User: What chemical problem does a nanobody face at its site on this sigma factor from an unclassified Micromonospora?

Target: MTYEEFADMRLAPLLRYAVMLTGDPHQAQDLVQEAMVRVQLNWRRVARADSPERYVRRMLTNLAQWVAQHPGQVNPVR

Starting nanobody: EVQLVESGGGVVQPGGSLRLSCVASRITVRLSNMAWYRQTPGNQRDWLATILYRGRILYADSVKGRFTVSRDNAKNTVYLQMNSLRPEDTALYYCRDLDLGYWGQGTLVTVSS

Predicted structure:
């Protein structure tokens, strides 16, 4: 499976997941965009994971938690 | 599996310096948001600093100006340079992969007379 095929299939569900995590569609869009750029750059490693989607959901969960724990800090996705 | 291995801890006098290293396996430091934390007994881990994969660095107010984060992407390693150490800097120091949530086992820093 190529990165492009993965992104076409999974981008919308991942965005919905990020909205659930953050409660903010704009922050969710920023998080997913940042995660997908990094997944694309690291696609060979991500594609060998048991589930590329679970890999990305783990990234989104950890990034969202970090942002929530450091309010007023510079956002790592901007 | 991802491994993070911290090293460089030790015993130093107040005012001293140490450089900690975190060598990563199975992740690419250049493509990762990496952070340093520390922990004293009975307390949660305190965030100290983050190096974002694009190169921007963030510091907690408690260490700003005394601690510096850097990385060597060729060695897949993140560093924490600690200067002007105080007894309250005594702790177990951890690096963390913020993206996947992995922690190292930590390296002990003791600052005492």
């Amino acid at each position: 499976m190529t990165y492009e095929e993965f992104a076409d299939m999974r981008l919308a569900p991942l965005l919905r997941y990020a909205v659930m995590l953050t409660g903010d569609p704009h922050q969710a869009q920023d998080l997913v965009q940042e995660a997908m750029v990094r997944v694309q750059l690291n696609w060979r490693r991500v594609a060998r994971a048991d589930s590329p989607e679970r890999y990305v959901r783990r990234m989104l969960t950890n990034l969202a938690q970090w942002v929530a724990q450091h309010p007023g800090q510079v956002n790592p996705v901007r | 599996e991802v491994q993070l291995v911290e090293s460089g801890g030790g015993v130093v006098q107040p005012g001293g310096s140490l450089r900690l290293s975190c060598v990563a396996s199975r992740i690419t430091v250049r493509l990762s948001n990496m952070a340093w934390y520390r922990q004293t007994p009975g307390n949660q881990r305190d965030w100290l600093a983050t190096i974002l994969y694009r190169g921007r660095i963030l510091y907690a107010d408690s260490v700003k100006g005394r601690f510096t984060v850097s990385r060597d992407n060729a060695k897949n390693t993140v560093y924490l340079q600690m200067n002007s150490l105080r007894p309250e800097d005594t702790a177990l120091y951890y690096c963390r992969d913020l993206d996947l949530g992995y922690w190292g086992q930590g390296t002990l820093v003791t600052v005492s007379s």

Advisor: It must suit charged and greasy surfaces lying side by side. The target's helices present E34, R38 and R58 among the hydrophobic L41, Y55, L63 and W66, and a loop adds V74 and P76. Covering nonpolar groups generally pays, while burying a charge without a partner costs energy.

All structures and outcomes here are computed predictions, plausible but untested by experiment. Numbering runs sequentially along each chain, without an antibody scheme. Substitutions are always in the binder, and each mutant is compared with the parent sequence, the best design so far.

User: Is L52F with L98W good or bad for binding?

Advisor: Very bad, by prediction. In the parent, L52 in CDR2 rests on the target's P76, and L98 in CDR3 on its W66. The mutant has no reliable pose, so its contacts are unknown and either enlargement could be responsible.

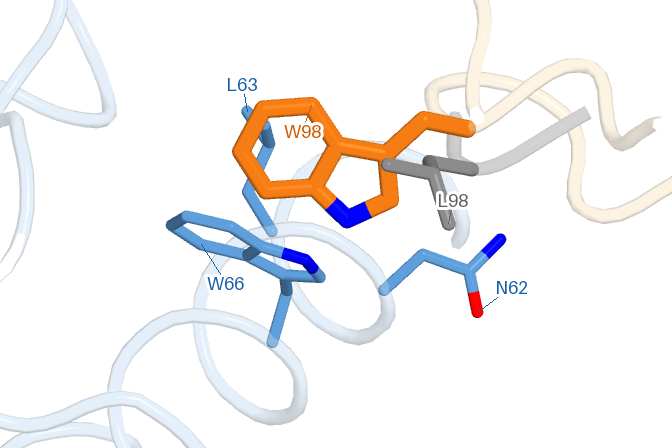
L98W near target N62, L63 and W66, with the old side chain gray, the new one orange and target residues blue. In every panel, a dashed line is a polar contact in that particular model; the text counts only contacts that most of the models share.

User: Does N33I with L58F give better affinity than the parent sequence?

Advisor: No, predicted affinity is poorer. N33 in CDR1 only grazes the target's R38 and L63, while L58 in CDR2 lies against its W66 and V74. More hydrophobic surface looks reasonable at both, but no dependable pose emerges to explain the loss.

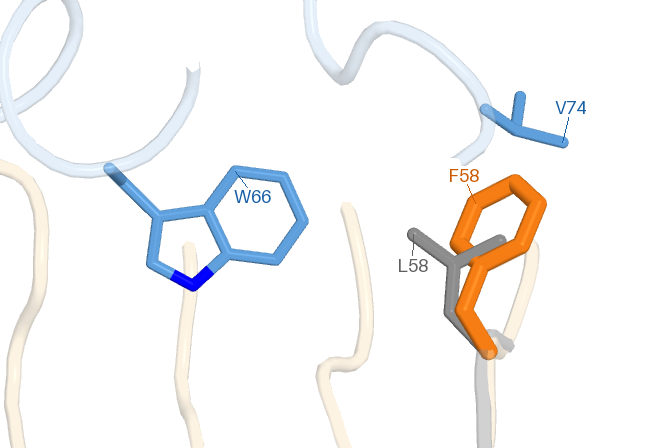
L58F overlaid on the parent's pose, beside target W66 and V74.

User: How would you characterise binding with R56E and L100Y?

Advisor: Severely impaired in the model. R56 in CDR2 leans on the target's V74. L100 in CDR3 nestles against target Y55 and R58, its backbone hydrogen bonding to R58 and N62. The mutant's placement is uncertain, and either the charge reversal or the bulkier ring might disturb the fit.

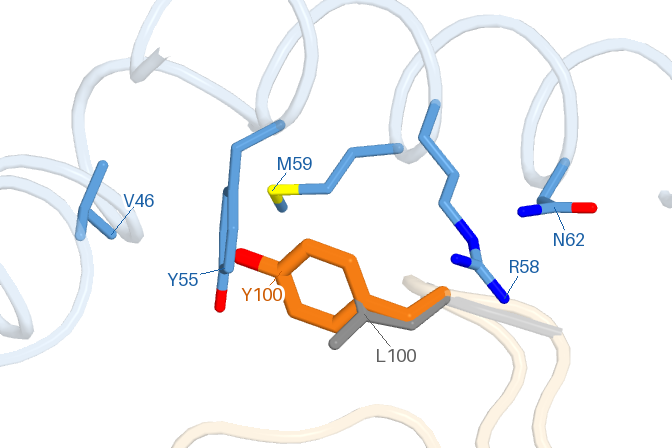
L100Y overlaid on the parent's pose, among target Y55, R58, M59 and N62.

User: Would S32R with G101L leave binding unaffected?

Advisor: No, binding is expected to drop sharply. S32 in CDR1 just brushes the target's R38, and G101 in CDR3 its N62. No convincing complex forms in the model. Arginine may repel R38, or leucine may restrict a loop that needs glycine's flexibility.

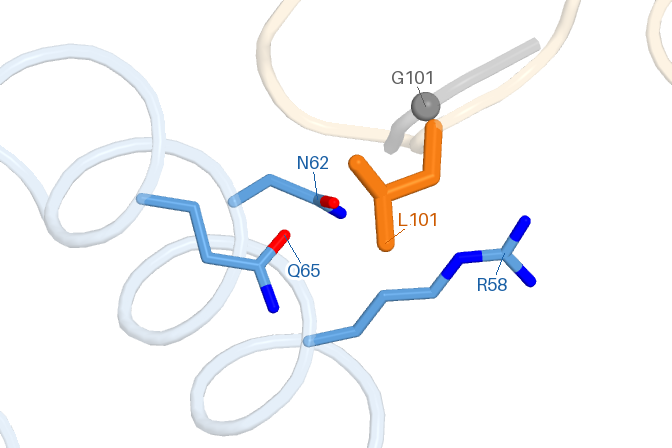
G101L overlaid on the parent's pose, near target R58, N62 and Q65.

User: Does the L31F, R54G mutant gain or lose affinity?

Advisor: It loses predicted affinity. L31 in CDR1 fits against the target's L41 and N42, with a backbone hydrogen bond to R38, and R54 in CDR2 forms a salt bridge with target E34. Glycine cannot keep that bridge and phenylalanine needs more room, but the pose is too uncertain to say which matters.

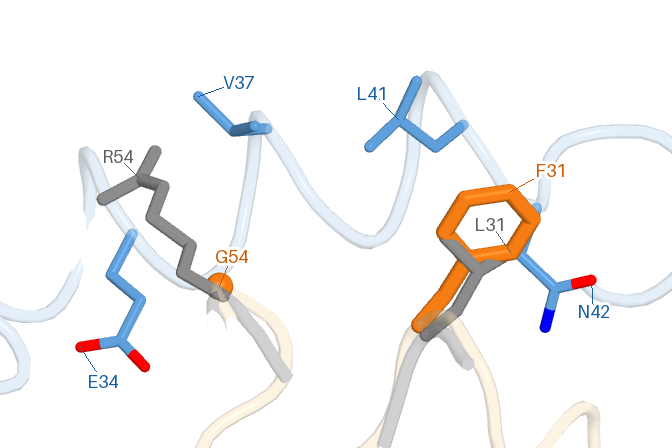
L31F and R54G with target E34, V37, L41 and N42.

User: Does L52F with L58F weaken the binder's hold?

Advisor: No, the predicted hold becomes much firmer, and this mutant becomes the parent sequence. F52 keeps leucine's contact with the target's P76 and also reaches W66. F58 stays on W66, trading V74 for Q73 and P76. Nearby, binder T50 gains a hydrogen bond to W66, and R56 one to the backbone of target N75.

Some contacts go: binder Y53's hydrogen bond to E34, L100's to N62, and Y102's packing on R58. Rings pack well against tryptophan and proline, which probably outweighs this. Each substitution fared badly with a different partner, so the credit belongs to the pair.

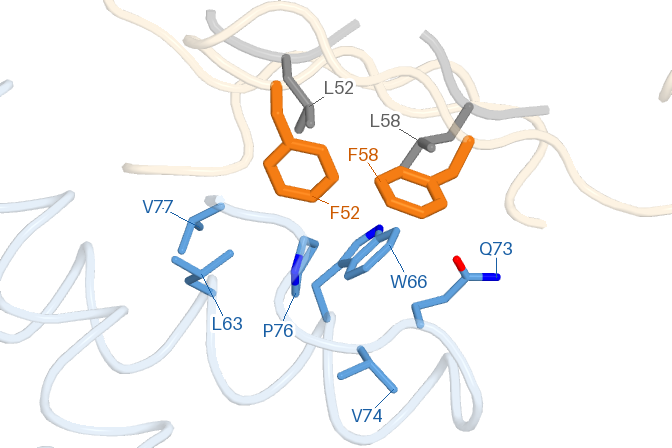
L52F and L58F around target W66, Q73, V74 and P76.

User: On that new parent, is R54S with L98W good or bad?

Advisor: The prediction is very bad. Serine gives up R54's salt bridge to the target's E34, and tryptophan replaces the leucine lying on W66. No trustworthy pose results. L98W has now appeared in two losing mutants, which raises suspicion without isolating it.

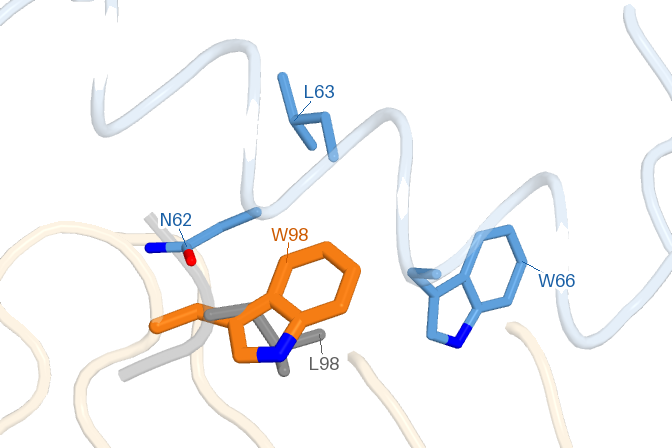
L98W beside target N62, L63 and W66.

User: Is affinity better with L31E and Y53N?

Advisor: No, computed affinity is far poorer. Glutamate puts a charge where L31 meets the target's L41 and N42, and asparagine removes the CDR2 ring lying along its E34 and R38. The model cannot place this mutant reliably, but lost nonpolar packing is a plausible cause.

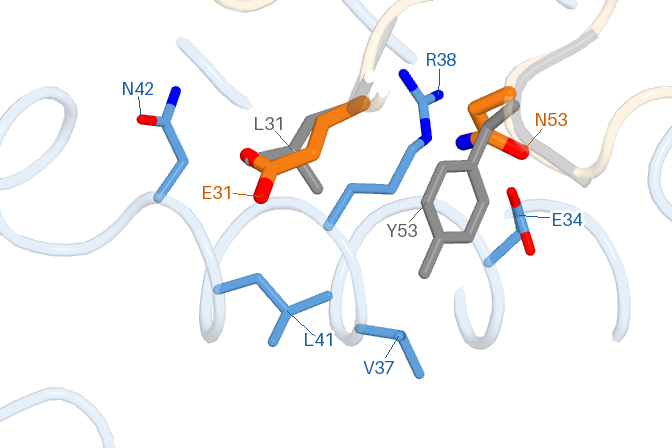
L31E and Y53N overlaid on the parent's pose, near target E34, R38, L41 and N42.

User: What happens to binding with T50W and F52L?

Advisor: It is predicted to be badly impaired. T50 in CDR2 both touches and hydrogen bonds to the target's W66, while F52 spans W66 and P76. The new arrangement is unresolved. Tryptophan lacks threonine's hydroxyl and may crowd the site, and leucine restores the smaller starting side chain.

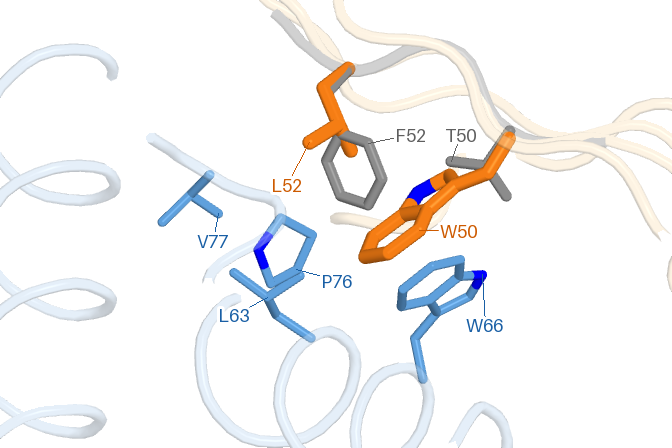
T50W and F52L overlaid on the parent's pose, by target L63, W66 and P76.

User: Is it true that R56W with L100A makes no difference?

Advisor: No, modelled binding falls steeply. Tryptophan replaces the arginine that bonds to the target's N75 backbone, and alanine removes most of the side chain lying on its Y55 and R58. Either could be costly, and no credible pose separates them.

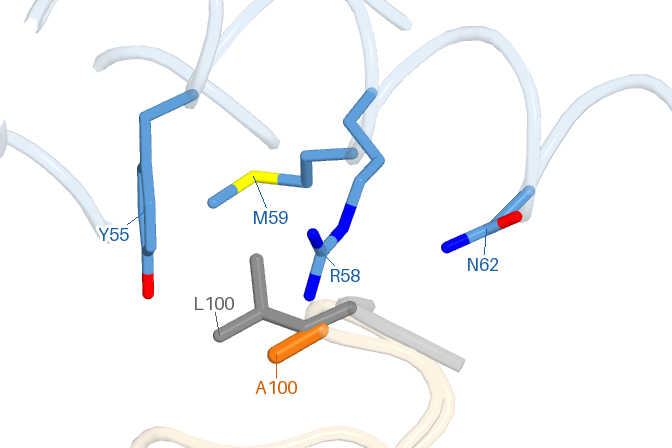
L100A facing target Y55, R58, M59 and N62.

User: Do N33I and L98W together gain or lose affinity?

Advisor: They lose some, according to the model. I33 packs against the target's L63, which asparagine hardly reached. W98 stays on W66, adds Q69 and hydrogen bonds to the N62 backbone. However, the binder shifts. Although it picks up contacts with E34 and Q73, both F52 and F58 leave P76, and R26 in CDR1 loses its backbone bond to target R45. The large indole may be buying local contacts at the expense of the wider fit.

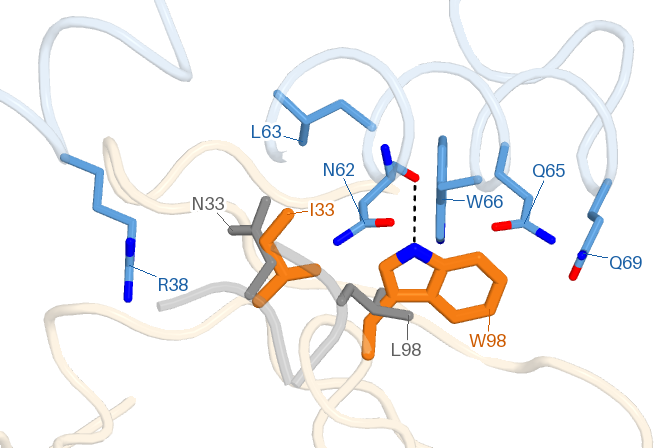
N33I and L98W with target R38, N62, L63, W66 and Q69.

User: Does S32K with N33Q reduce the hold on the target?

Advisor: Yes, the expected hold is greatly reduced. Both original residues sit at the fringe of the target's R38, with N33 also near L63. The mutant has no settled pose. As with S32R, a positive charge near R38 may be unwelcome, though glutamine could contribute.

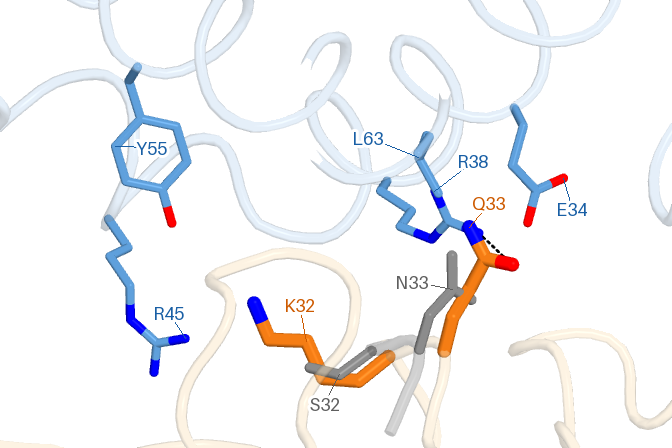
S32K and N33Q near target E34, R38 and L63.

User: Good or bad for binding: L98Y with G101H?

Advisor: Predicted to be very bad. L98 lies on the target's W66, G101 skims its N62, and the mutant's contacts cannot be established. Both positions have now lost with different larger residues, suggesting that CDR3 has little room to spare.

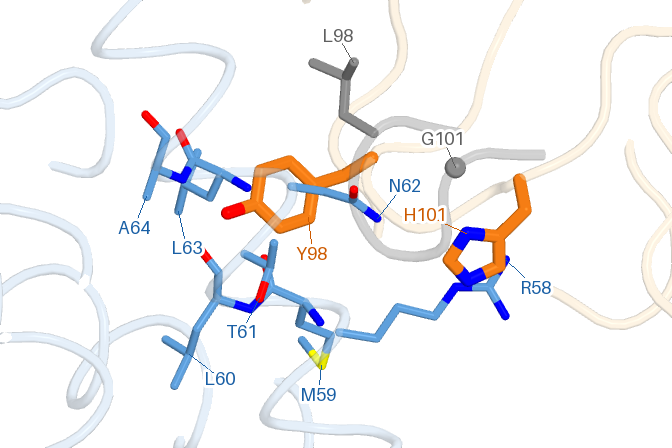
L98Y and G101H overlaid on the parent's pose, along target R58, M59, N62 and L63.

User: Does N33D with F58A improve on the parent's affinity?

Advisor: No, predicted affinity is much poorer. D33 turns a faint contact with the target's R38 into a salt bridge. But where F58 covered W66, Q73 and P76, alanine scarcely reaches Q73. Binder T50 also loses its hold on W66, and L31 its backbone bond to R38. The bridge and new contacts from binder W47, F52 and Y53 apparently cannot compensate, though aspartate may carry its own cost.

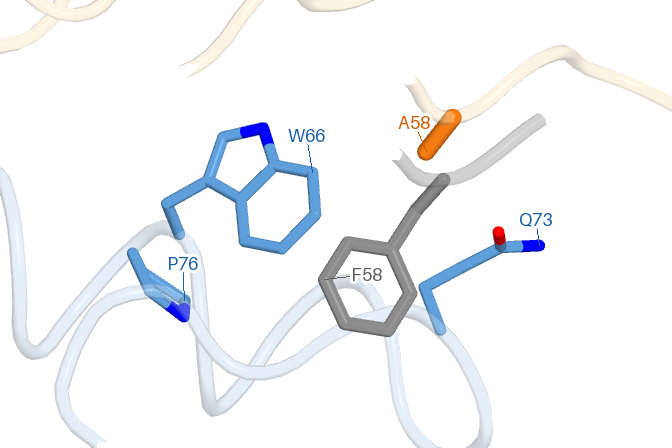
F58A opposite target W66, Q73 and P76.

User: How would you describe binding with N33I and R54S?

Advisor: Improved, by prediction, and this mutant becomes the parent sequence. I33 packs against the target's R38 and L63, which asparagine only grazed, and binder L98 gains a backbone hydrogen bond to N62. S54 gives up the E34 salt bridge and makes no lasting contact.

Isoleucine plausibly suits L63 and the hydrocarbon stem of R38, while a salt bridge may be worth little if exposed to water. Neither substitution is isolated, but both previously lost alongside L98W, which points further toward that tryptophan as the problem.

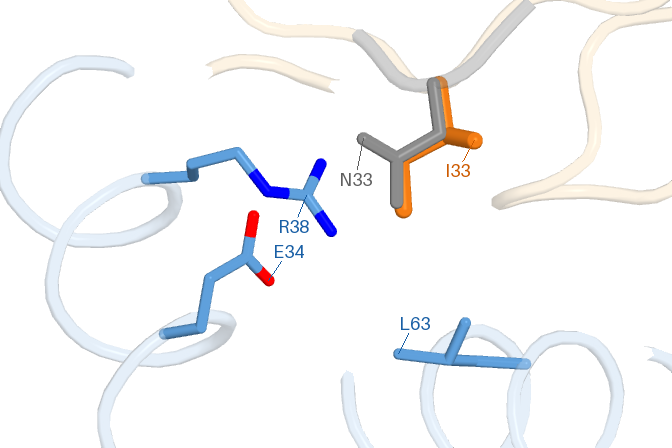
N33I with target E34, R38 and L63.

User: Would T28Q with D99Y leave that parent's binding unchanged?

Advisor: No, computed binding drops heavily. T28 in CDR1 is barely in reach of the target's N42. D99 in CDR3 forms a salt bridge with R38, touches M59 and bonds through its backbone to N62. With no reliable pose, losing the acidic partner of R38 is the likelier explanation, but it remains an inference.

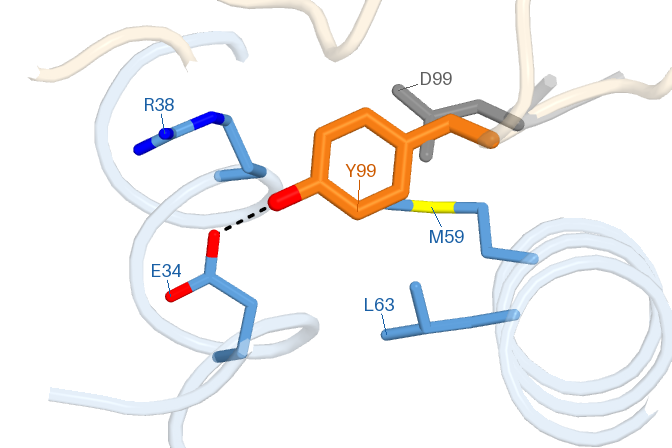
D99Y among target E34, R38, M59 and L63.

User: Is affinity gained or lost with Y53V and Y102S?

Advisor: A great deal is lost in the prediction. Y53 lies on the target's R38 and L41. Valine keeps R38 and adds a backbone hydrogen bond to E34, but no longer reaches L41. In CDR3, serine loses Y102's light touch on target R58. Binder I33 also comes off L63, and L100 stops packing on R58, so these tyrosines may help position other residues.

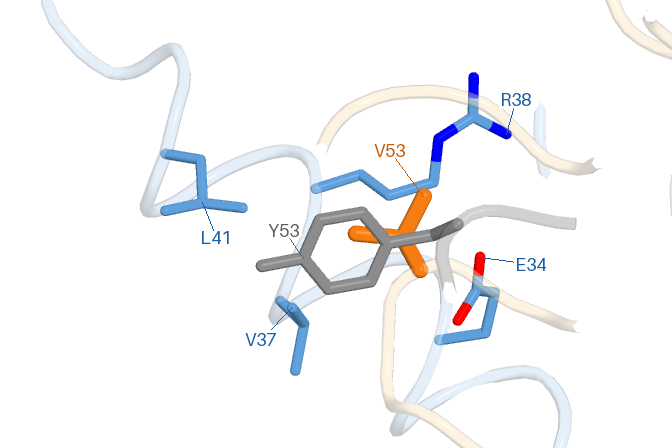
Y53V beside target E34, V37, R38 and L41.

User: Do F52L and R56E loosen the hold?

Advisor: Yes, the modelled hold is far weaker. F52 now spans the target's L63, W66 and P76, and R56 bonds to its N75 backbone. Leucine offers less surface, and glutamate's side chain cannot donate a hydrogen bond. No dependable pose shows which costs more.

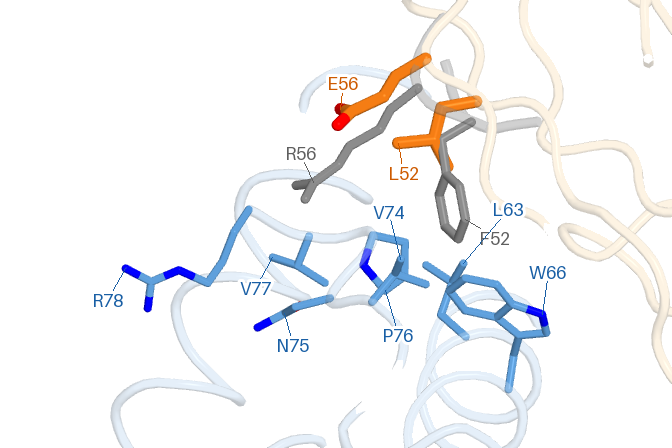
F52L and R56E near target L63, W66, N75 and P76.

User: Which design is best overall, and what does this target want?

Advisor: The best carries N33I, L52F, R54S and L58F. It has a confidently modelled interface and is predicted to bind far better than the start.

Final sequence: EVQLVESGGGVVQPGGSLRLSCVASRITVRLSIMAWYRQTPGNQRDWLATIFYSGRIFYADSVKGRFTVSRDNAKNTVYLQMNSLRPEDTALYYCRDLDLGYWGQGTLVTVSS

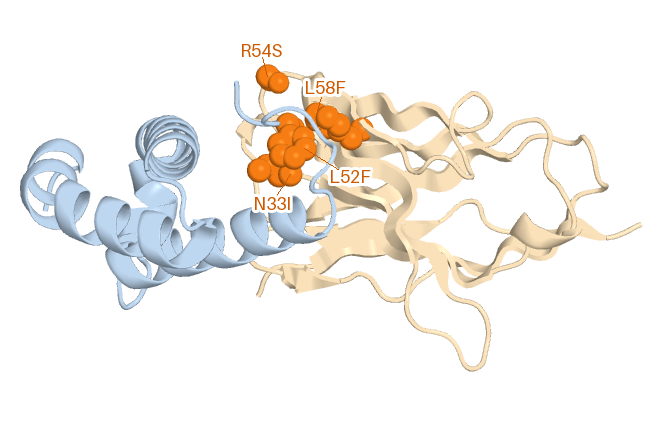
The final complex, with the target pale blue, the binder pale orange and side chains that differ from the start as orange spheres.

The predictions favor hydrophobic cover around the target's W66, from phenylalanines at binder positions 52 and 58, a compact leucine at 98 and the framework's W47. Small, polar T50 supplies a hydrogen bond there, while R56 donates one to the neighbouring loop.

Around target R38, they favor an acid at binder position 99, isoleucine at 33, and L31 and Y53 reaching across to L41. L100 provides aliphatic packing on target Y55 and R58. Position 54 can do without its salt bridge, at least alongside I33.

They disfavor aromatics at 98, bulk at 50 or 101, positive charge at 32, glutamate at 31 or 56, and smaller side chains at 52, 53, 58 or 100. Since every substitution comes with a partner, these preferences are inferred, and are firmest where a pattern recurs, as at 98.